# A nanobody against a Corynebacterium helix-turn-helix regulator

A helical leucine, with three nanobody side chains gathered around it, marked the binding site on this helix-turn-helix transcriptional regulator from Corynebacterium. Every structure and outcome described here came from prediction, with nothing measured at the bench.

Target sequence: MNTLYSPGAIPVFELRHRVRLAREHASLSQGELAEASGLSRPGIAKIEQGSTKPRRTTLLLIALATGVDSYWLETGESPKTNAFRAPHPPDEHTS

Starting nanobody: QVQLVESGGGLVQAGGSLRLSCVVSGSISSNTTVGWYRQAPGKQRELVAAITSGGIPLYVDSVKGRFTISKDNAKKTVYLQMNSLKPEDTADYFCNLMDLEGDDGYVWGQGTQVTVSS

Modelled complex:
Amino acid sequence: MNTLYSPGAIPVFELRHRVRLAREHASLSQGELAEASGLSRPGIAKIEQGSTKPRRTTLLLIALATGVDSYWLETGESPKTNAFRAPHPPDEHTS
Amino acid sequence: QVQLVESGGGLVQAGGSLRLSCVVSGSISSNTTVGWYRQAPGKQRELVAAITSGGIPLYVDSVKGRFTISKDNAKKTVYLQMNSLKPEDTADYFCNLMDLEGDDGYVWGQGTQVTVSS
Repeated sequence: MNTLYSPGAIPVFELRHRVRLAREHASLSQGELAEASGLSRPGIAKIEQGSTKPRRTTLLLIALATGVDSYWLETGESPKTNAFRAPHPPDEHTS
Repeated sequence: QVQLVESGGGLVQAGGSLRLSCVVSGSISSNTTVGWYRQAPGKQRELVAAITSGGIPLYVDSVKGRFTISKDNAKKTVYLQMNSLKPEDTADYFCNLMDLEGDDGYVWGQGTQVTVSS
């Protein structure tokens, strides 16, 4: 049994990386995602560069437009089976 | 101030249809997207469908092909046509603004209850 292995750091995937992955998963340009999600193209570019922190509602629209899971997009974690989802934080203006 | 009033819910048999209405009043930005959400007992509120200011509809996978979101700008109303309803669609349904880049807060209405019996 011979396995070649070189230990090393495992970089953390950030939100900006997951947004780009979601867009590429859907085979969309940044302009096409902007149109599909109701966002501006510069806004999407800034999110993918990490220069803008998107709101939760922005992430929901990106998830819908790309077909990816919104919990994974927001957190980087897999959702639970049987459609279980982690609770959303309350909106400031929800009851 | 923006107000949203939901209506059109009710009790329906599985396989049936309902049309929900969301009347939007007050001042909103021209780039506002409206979302329909639902919340079943003991579950978190989840987005179901959205319609962009340009009229582009978006759906979660569980409702694609069964639900249609649309709007009537003259009536300031957003509709959710729900066909082929299933018991798992039973929930309180809410509309709200999806302020993507704005500074407005989110205000939830009372919602409209949809109950789908088997």

Residues are numbered sequentially along each chain, without an antibody scheme. That leucine was the target's Leu61, met by the binder's Thr33 in CDR1 and Met98 and Leu100 in CDR3. Beside it, target Leu60, Leu64 and Ala65 formed a nonpolar patch under binder Leu47 and Leu58. A target loop offered Gly38, Leu39 and Ser40 to binder Thr52, Leu100 and Glu101, respectively. Each mutant was made from, and compared with, the best design so far, called the template.

## G105N

What G105N did, basically, was boost predicted binding, and the mutant became the template. Neither the glycine nor the asparagine at this CDR3 position kept a steady contact with the target, and binder Asp99 lost its backbone hydrogen bond to target Thr57. The contacts do not explain the gain.

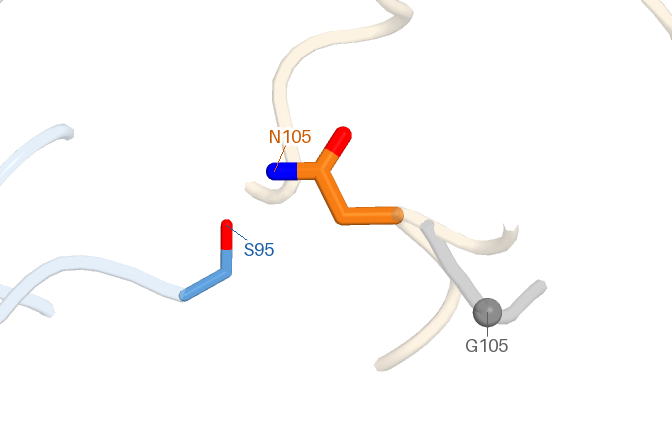
G105N near target Ser95, with the old binder laid onto the new pose, the old residue in gray, the new one in orange and the target in blue. Only one of the repeated predictions is pictured each time, with dashes for its possible hydrogen bonds; a bond that most other predictions lack is treated as absent in the text.

## L58F

L58F probably impaired binding severely, according to the prediction. In CDR2, Leu58 had rested against target Leu61, Leu64 and Ala65, whereas the phenylalanine mutant could not be placed reliably. Both side chains are hydrophobic, so the likely trouble was fitting a broad, rigid ring against that helix.

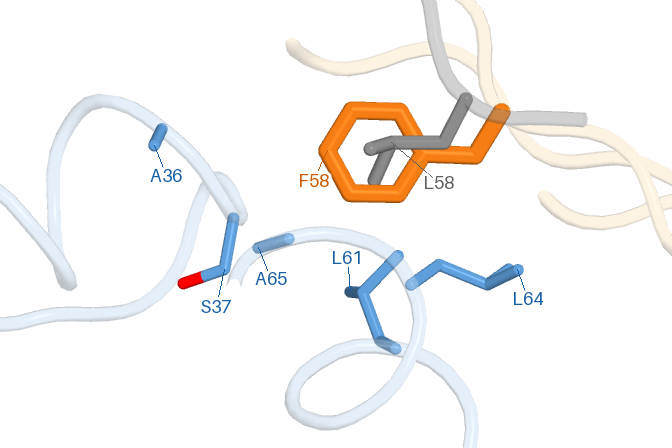
L58F with target Ala36, Ser37, Leu61, Leu64 and Ala65.

## T52Y+L100G

T52Y+L100G left the modelled binder holding the target far less tightly. Thr52 in CDR2 had covered target Gly38, while Leu100 had contacted target Leu39, Thr57 and Leu61 and made a backbone hydrogen bond to Thr58. No dependable pose remained. Glycine may have left a hydrophobic gap, or tyrosine may have crowded the target loop, but the two effects cannot be separated.

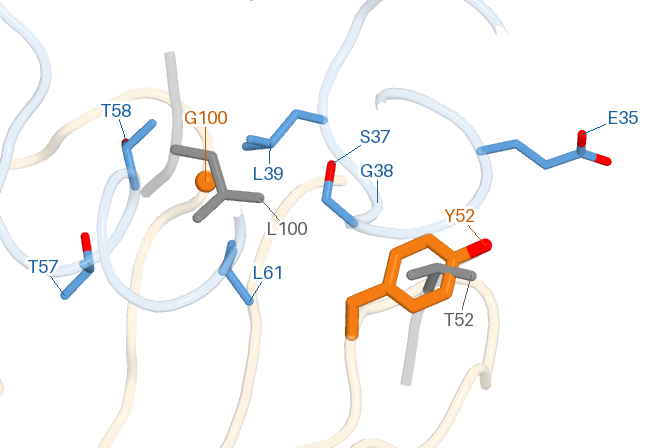
T52Y+L100G with target residues including Gly38, Leu39, Thr58 and Leu61.

## S29P+T33V

Under S29P+T33V, the computed interface became stronger, and both CDR1 swaps were carried forward. Position 29 had no lasting contact before or after. Thr33 had only grazed target Gly38 and Leu61, while Val33 settled onto Gly38. Binder Glu101 gained packing against target Ser40, and binder Met98 came off target Leu61.

Valine has a methyl where threonine has a hydroxyl, which may suit close packing over a glycine. Proline could also have helped by stiffening the loop, so neither swap earns the credit alone.

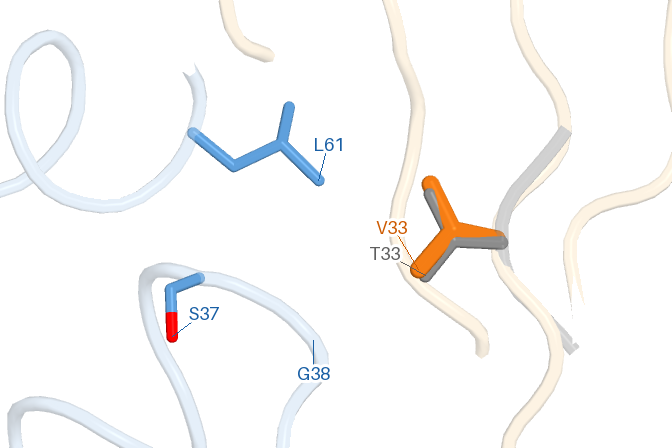
T33V with target Ser37, Gly38 and Leu61.

## L100P

What L100P did was reduce predicted binding. Proline kept the leucine's contacts with target Leu39 and Leu61 and made a backbone hydrogen bond to Thr58 that this template lacked. Binder Leu47 gained target Leu64, but binder Val33 lost target Gly38. The contacts give no clear cause, though the compact ring may have filled the space less well than leucine.

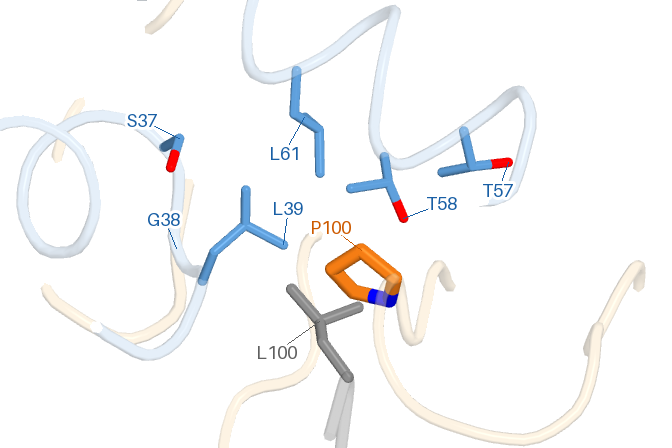
L100P with target residues including Leu39, Thr58 and Leu61.

## L58A

L58A probably did great harm to binding, as modelled. Leucine had spanned target Leu61, Leu64 and Ala65, and with alanine the binder found no convincing placement. A lone methyl presumably could not reach across the patch. Taken with the phenylalanine result, this suggested that size and shape mattered here as well as hydrophobicity.

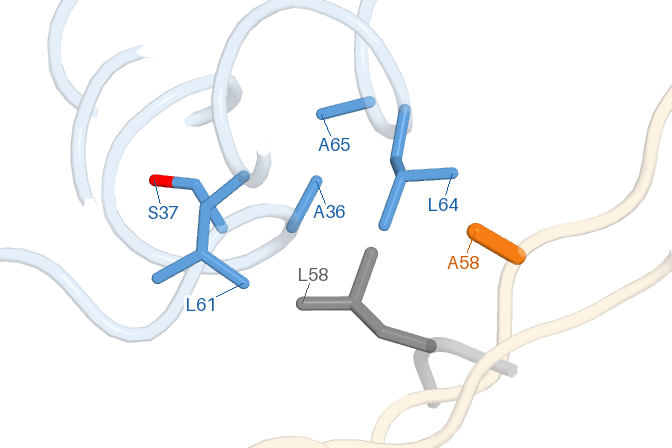
L58A with target Ala36, Ser37, Leu61, Leu64 and Ala65.

## E101Y

E101Y left the binder with a looser predicted grip. Glu101 in CDR3 had lain against target Leu39 and Ser40, hydrogen bonding to both the backbone and the side chain of the serine. Tyrosine traded all this for a backbone hydrogen bond to target Arg55.

The pose shifted, with binder Val33 and Thr52 leaving target Gly38 for Thr57 and Leu61, respectively, and binder Leu100 losing target Leu61. The carboxylate may have been holding the binder in register on the loop.

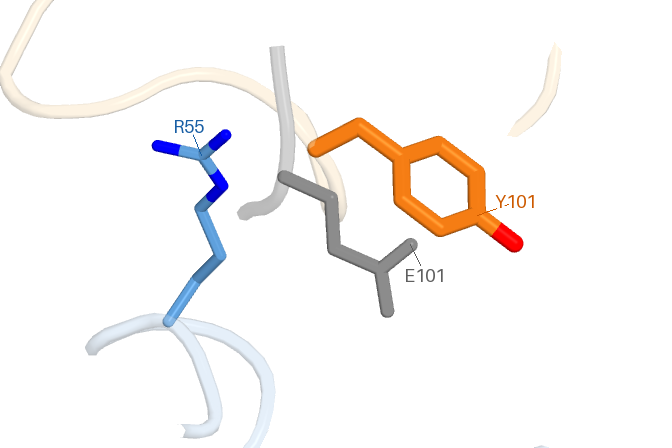
E101Y and target Arg55, with the old binder laid onto the new pose.

## E101D+Y106D

Under E101D+Y106D, the modelled interface grew stronger, and this mutant became the template. Asp101 kept both hydrogen bonds and the packing at target Ser40, though it no longer reached Leu39. Further along CDR3, Tyr106 had merely brushed target Arg55, whereas Asp106 formed a salt bridge with it. Binder Leu100 also picked up target Gly38.

The new charge pair is an attractive explanation, but the shorter acid at 101 may have seated the loop better, and neither swap was tested alone.

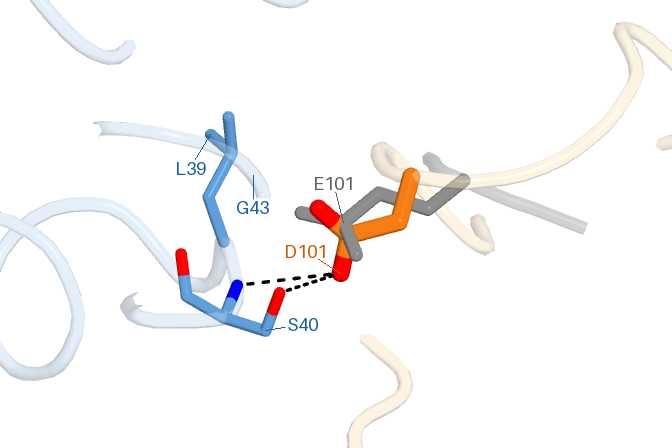
E101D with target Leu39, Ser40 and Gly43.

## L58F on the later template

What L58F did on this template was, again, cut predicted binding sharply. The leucine's contacts with target Leu61, Leu64 and Ala65 gave way to a complex with no trustworthy pose. The swaps acquired in CDR1 and CDR3 apparently did nothing to accommodate the ring.

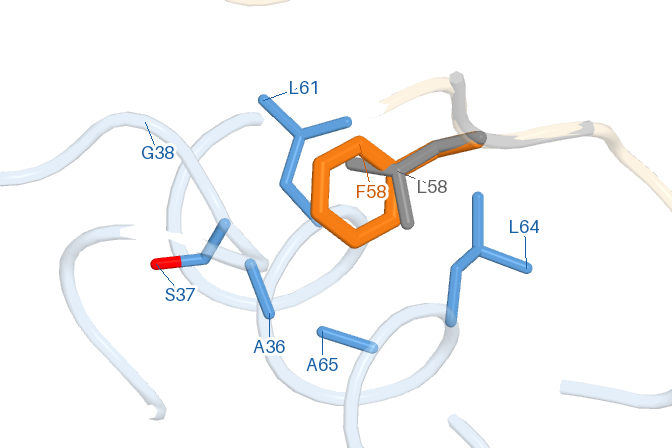
L58F laid onto the earlier design's pose, with target residues including Leu61, Leu64 and Ala65.

## I56W

I56W probably weakened binding, going by the computation. Ile56 in CDR2 had skimmed target Glu35 and Ala36. Tryptophan made fuller contact with Ala36, and binder Asp101 gained target Leu39. These added contacts do not account for the decline, and they show that touching more of the target need not improve a design.

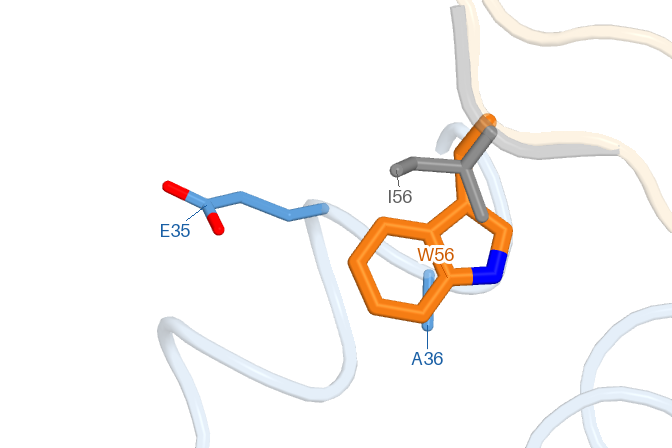
I56W with target Glu35 and Ala36.

## D101Q

D101Q was predicted to leave the binder less tightly bound. The aspartate's hydrogen bonds and packing at target Ser40 vanished, and glutamine found no steady partner. Binder Val33 and Met98 gained target Leu61 while binder Leu58 lost it, and binder Asp104 stopped packing against target Arg55. Since the similarly sized glutamate had engaged the serine earlier, the missing charge seems a likelier cause than the extra length.

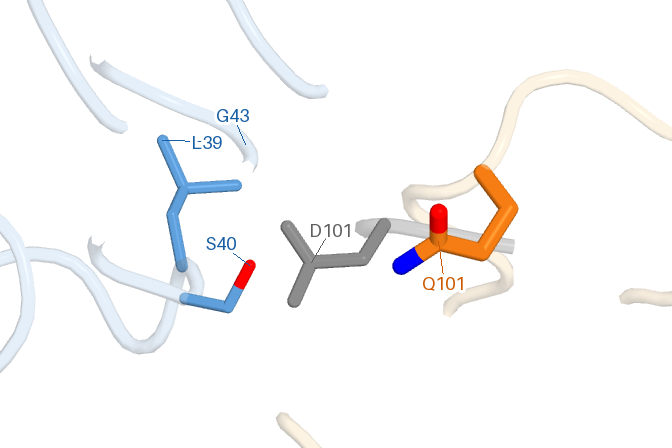
D101Q with target Leu39, Ser40 and Gly43.

## D101G

Under D101G, the computed interface became much weaker. The bonds to target Ser40 were gone, and glycine made only a backbone hydrogen bond to target Arg55. As with tyrosine, the binder shifted, and its Val33 and Thr52 left target Gly38. Losing the carboxylate probably removed an anchor, and glycine's flexibility may have added to the cost.

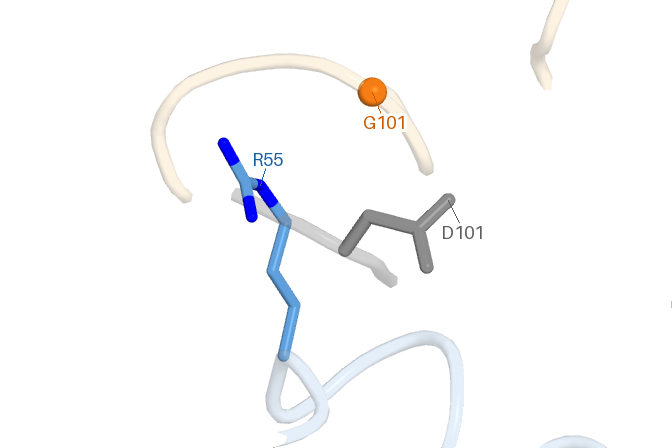
D101G and target Arg55, with the old binder laid onto the new pose.

## I56V+G102T

What I56V+G102T did was lower predicted binding. Val56 lay against target Ser37 and Gly38, where isoleucine had lightly touched Glu35 and Ala36. In CDR3, Thr102 just reached target Arg55, while glycine had made no stable contact. The pose moved, taking binder Val33, Thr52 and Leu100 off target Gly38. That displacement may explain the loss, but either swap could have caused it.

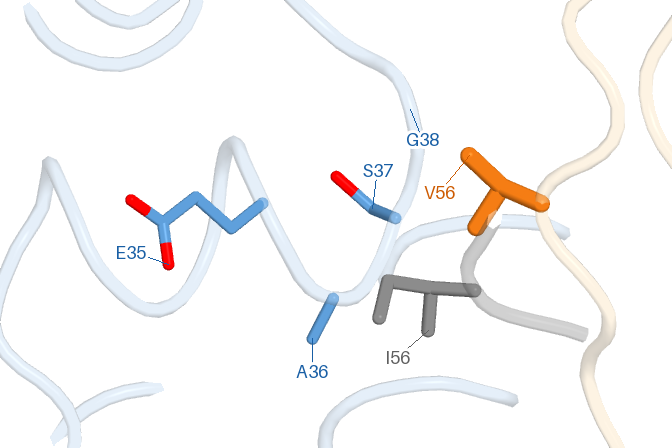
I56V with target Glu35, Ala36, Ser37 and Gly38.

## V33Q

V33Q probably impaired binding badly, by the model's account. Glutamine gave up valine's seat on target Gly38, hydrogen bonding instead to the backbone of Ser37 and leaning on Leu61. Meanwhile binder Asp101 lost its packing against target Ser40 and its bond to that residue's backbone. The longer polar side chain seems to have made its contacts at the expense of more useful ones.

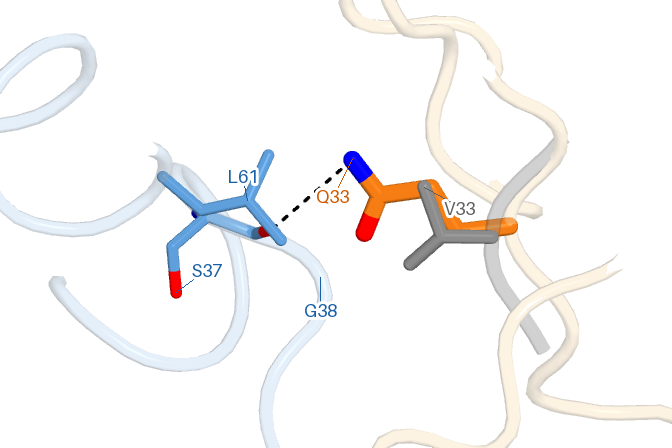
V33Q with target Ser37, Gly38 and Leu61.

## M98Q+D104W

M98Q+D104W left the binder with a far weaker predicted hold. Gln98 replaced methionine's packing against target Thr57 with a hydrogen bond. Asp104, also in CDR3, had lain against target Arg55 and formed a salt bridge with it, while tryptophan engaged nothing steadily.

In the shifted pose, binder Val33 and Thr52 lost target Gly38, and binder Leu47 lost target Leu60. The broken charge pair is a plausible cause, although the more polar residue at 98 may share the blame.

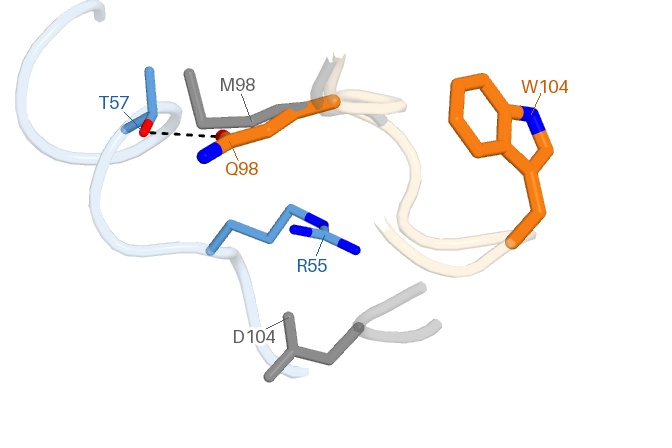
M98Q+D104W and target Arg55 and Thr57, with the old binder laid onto the new pose.

## L58M+D101Q

Under L58M+D101Q, the modelled interface weakened greatly. Met58 kept leucine's contacts with target Leu61, Leu64 and Ala65 and added Ser37, while Gln101 again let go of target Ser40. Target Arg55 lost its salt bridge with binder Asp106 and its packing with binder Asp104. D101Q alone had cost less on the same template, so methionine appears to have added harm, at least in this pairing.

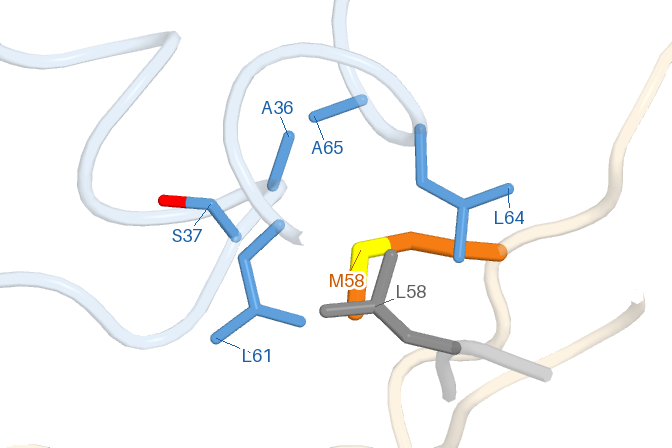
L58M with target Ala36, Ser37, Leu61, Leu64 and Ala65.

## M98F

What M98F did was reduce predicted binding drastically. Methionine had rested on target Thr57, and the phenylalanine mutant had no credible pose from which to read contacts. A flexible, unbranched chain may have fitted a space that a rigid ring could not.

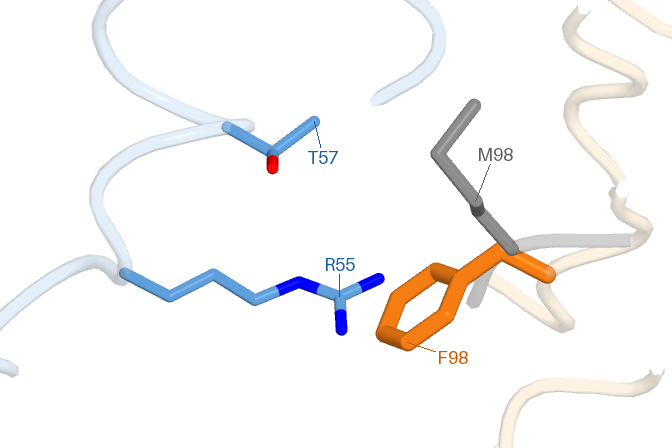
M98F laid onto the earlier design's pose, with target Arg55 and Thr57.

## The final design and what the target favored

The best design carried S29P+T33V+E101D+G105N+Y106D. Its predicted binding was far better than that of the starting nanobody, and its interface was modelled with confidence.

Final sequence: QVQLVESGGGLVQAGGSLRLSCVVSGSIPSNTVVGWYRQAPGKQRELVAAITSGGIPLYVDSVKGRFTISKDNAKKTVYLQMNSLKPEDTADYFCNLMDLDGDDNDVWGQGTQVTVSS

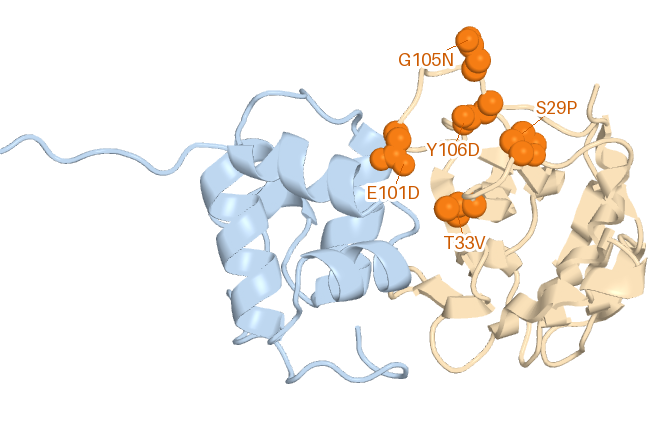
The whole final complex, with the target in pale blue, the binder in pale orange and the side chains that differ from the start as orange spheres.

The predictions favored well-fitted aliphatic side chains over the target's nonpolar surface. Binder Leu58 covered target Leu61, Leu64 and Ala65, and binder Leu100 bridged target Gly38, Leu39 and Leu61. They were supported by framework Leu47 on target Leu60 and binder Met98 on target Thr57. Over target Gly38, the preference was for small branched residues, the binder's Val33 and Thr52.

At the polar positions, the predictions favored acids in CDR3: a carboxylate at 101 to hydrogen bond with the backbone and side chain of target Ser40, and aspartates at 104 and 106 to pair with target Arg55. The evidence for those last two came from double swaps, as did that for Pro29, which like Asn105 was kept without making a steady contact.

The binder changes to avoid, on these predictions, were aromatic rings at 56, 58, 98 or 101, alanine at 58, proline at 100, glutamine at 33, and removal of the acid at 101. Every mutant that drew Val33 off target Gly38 fared worse, whatever contacts it gained in exchange.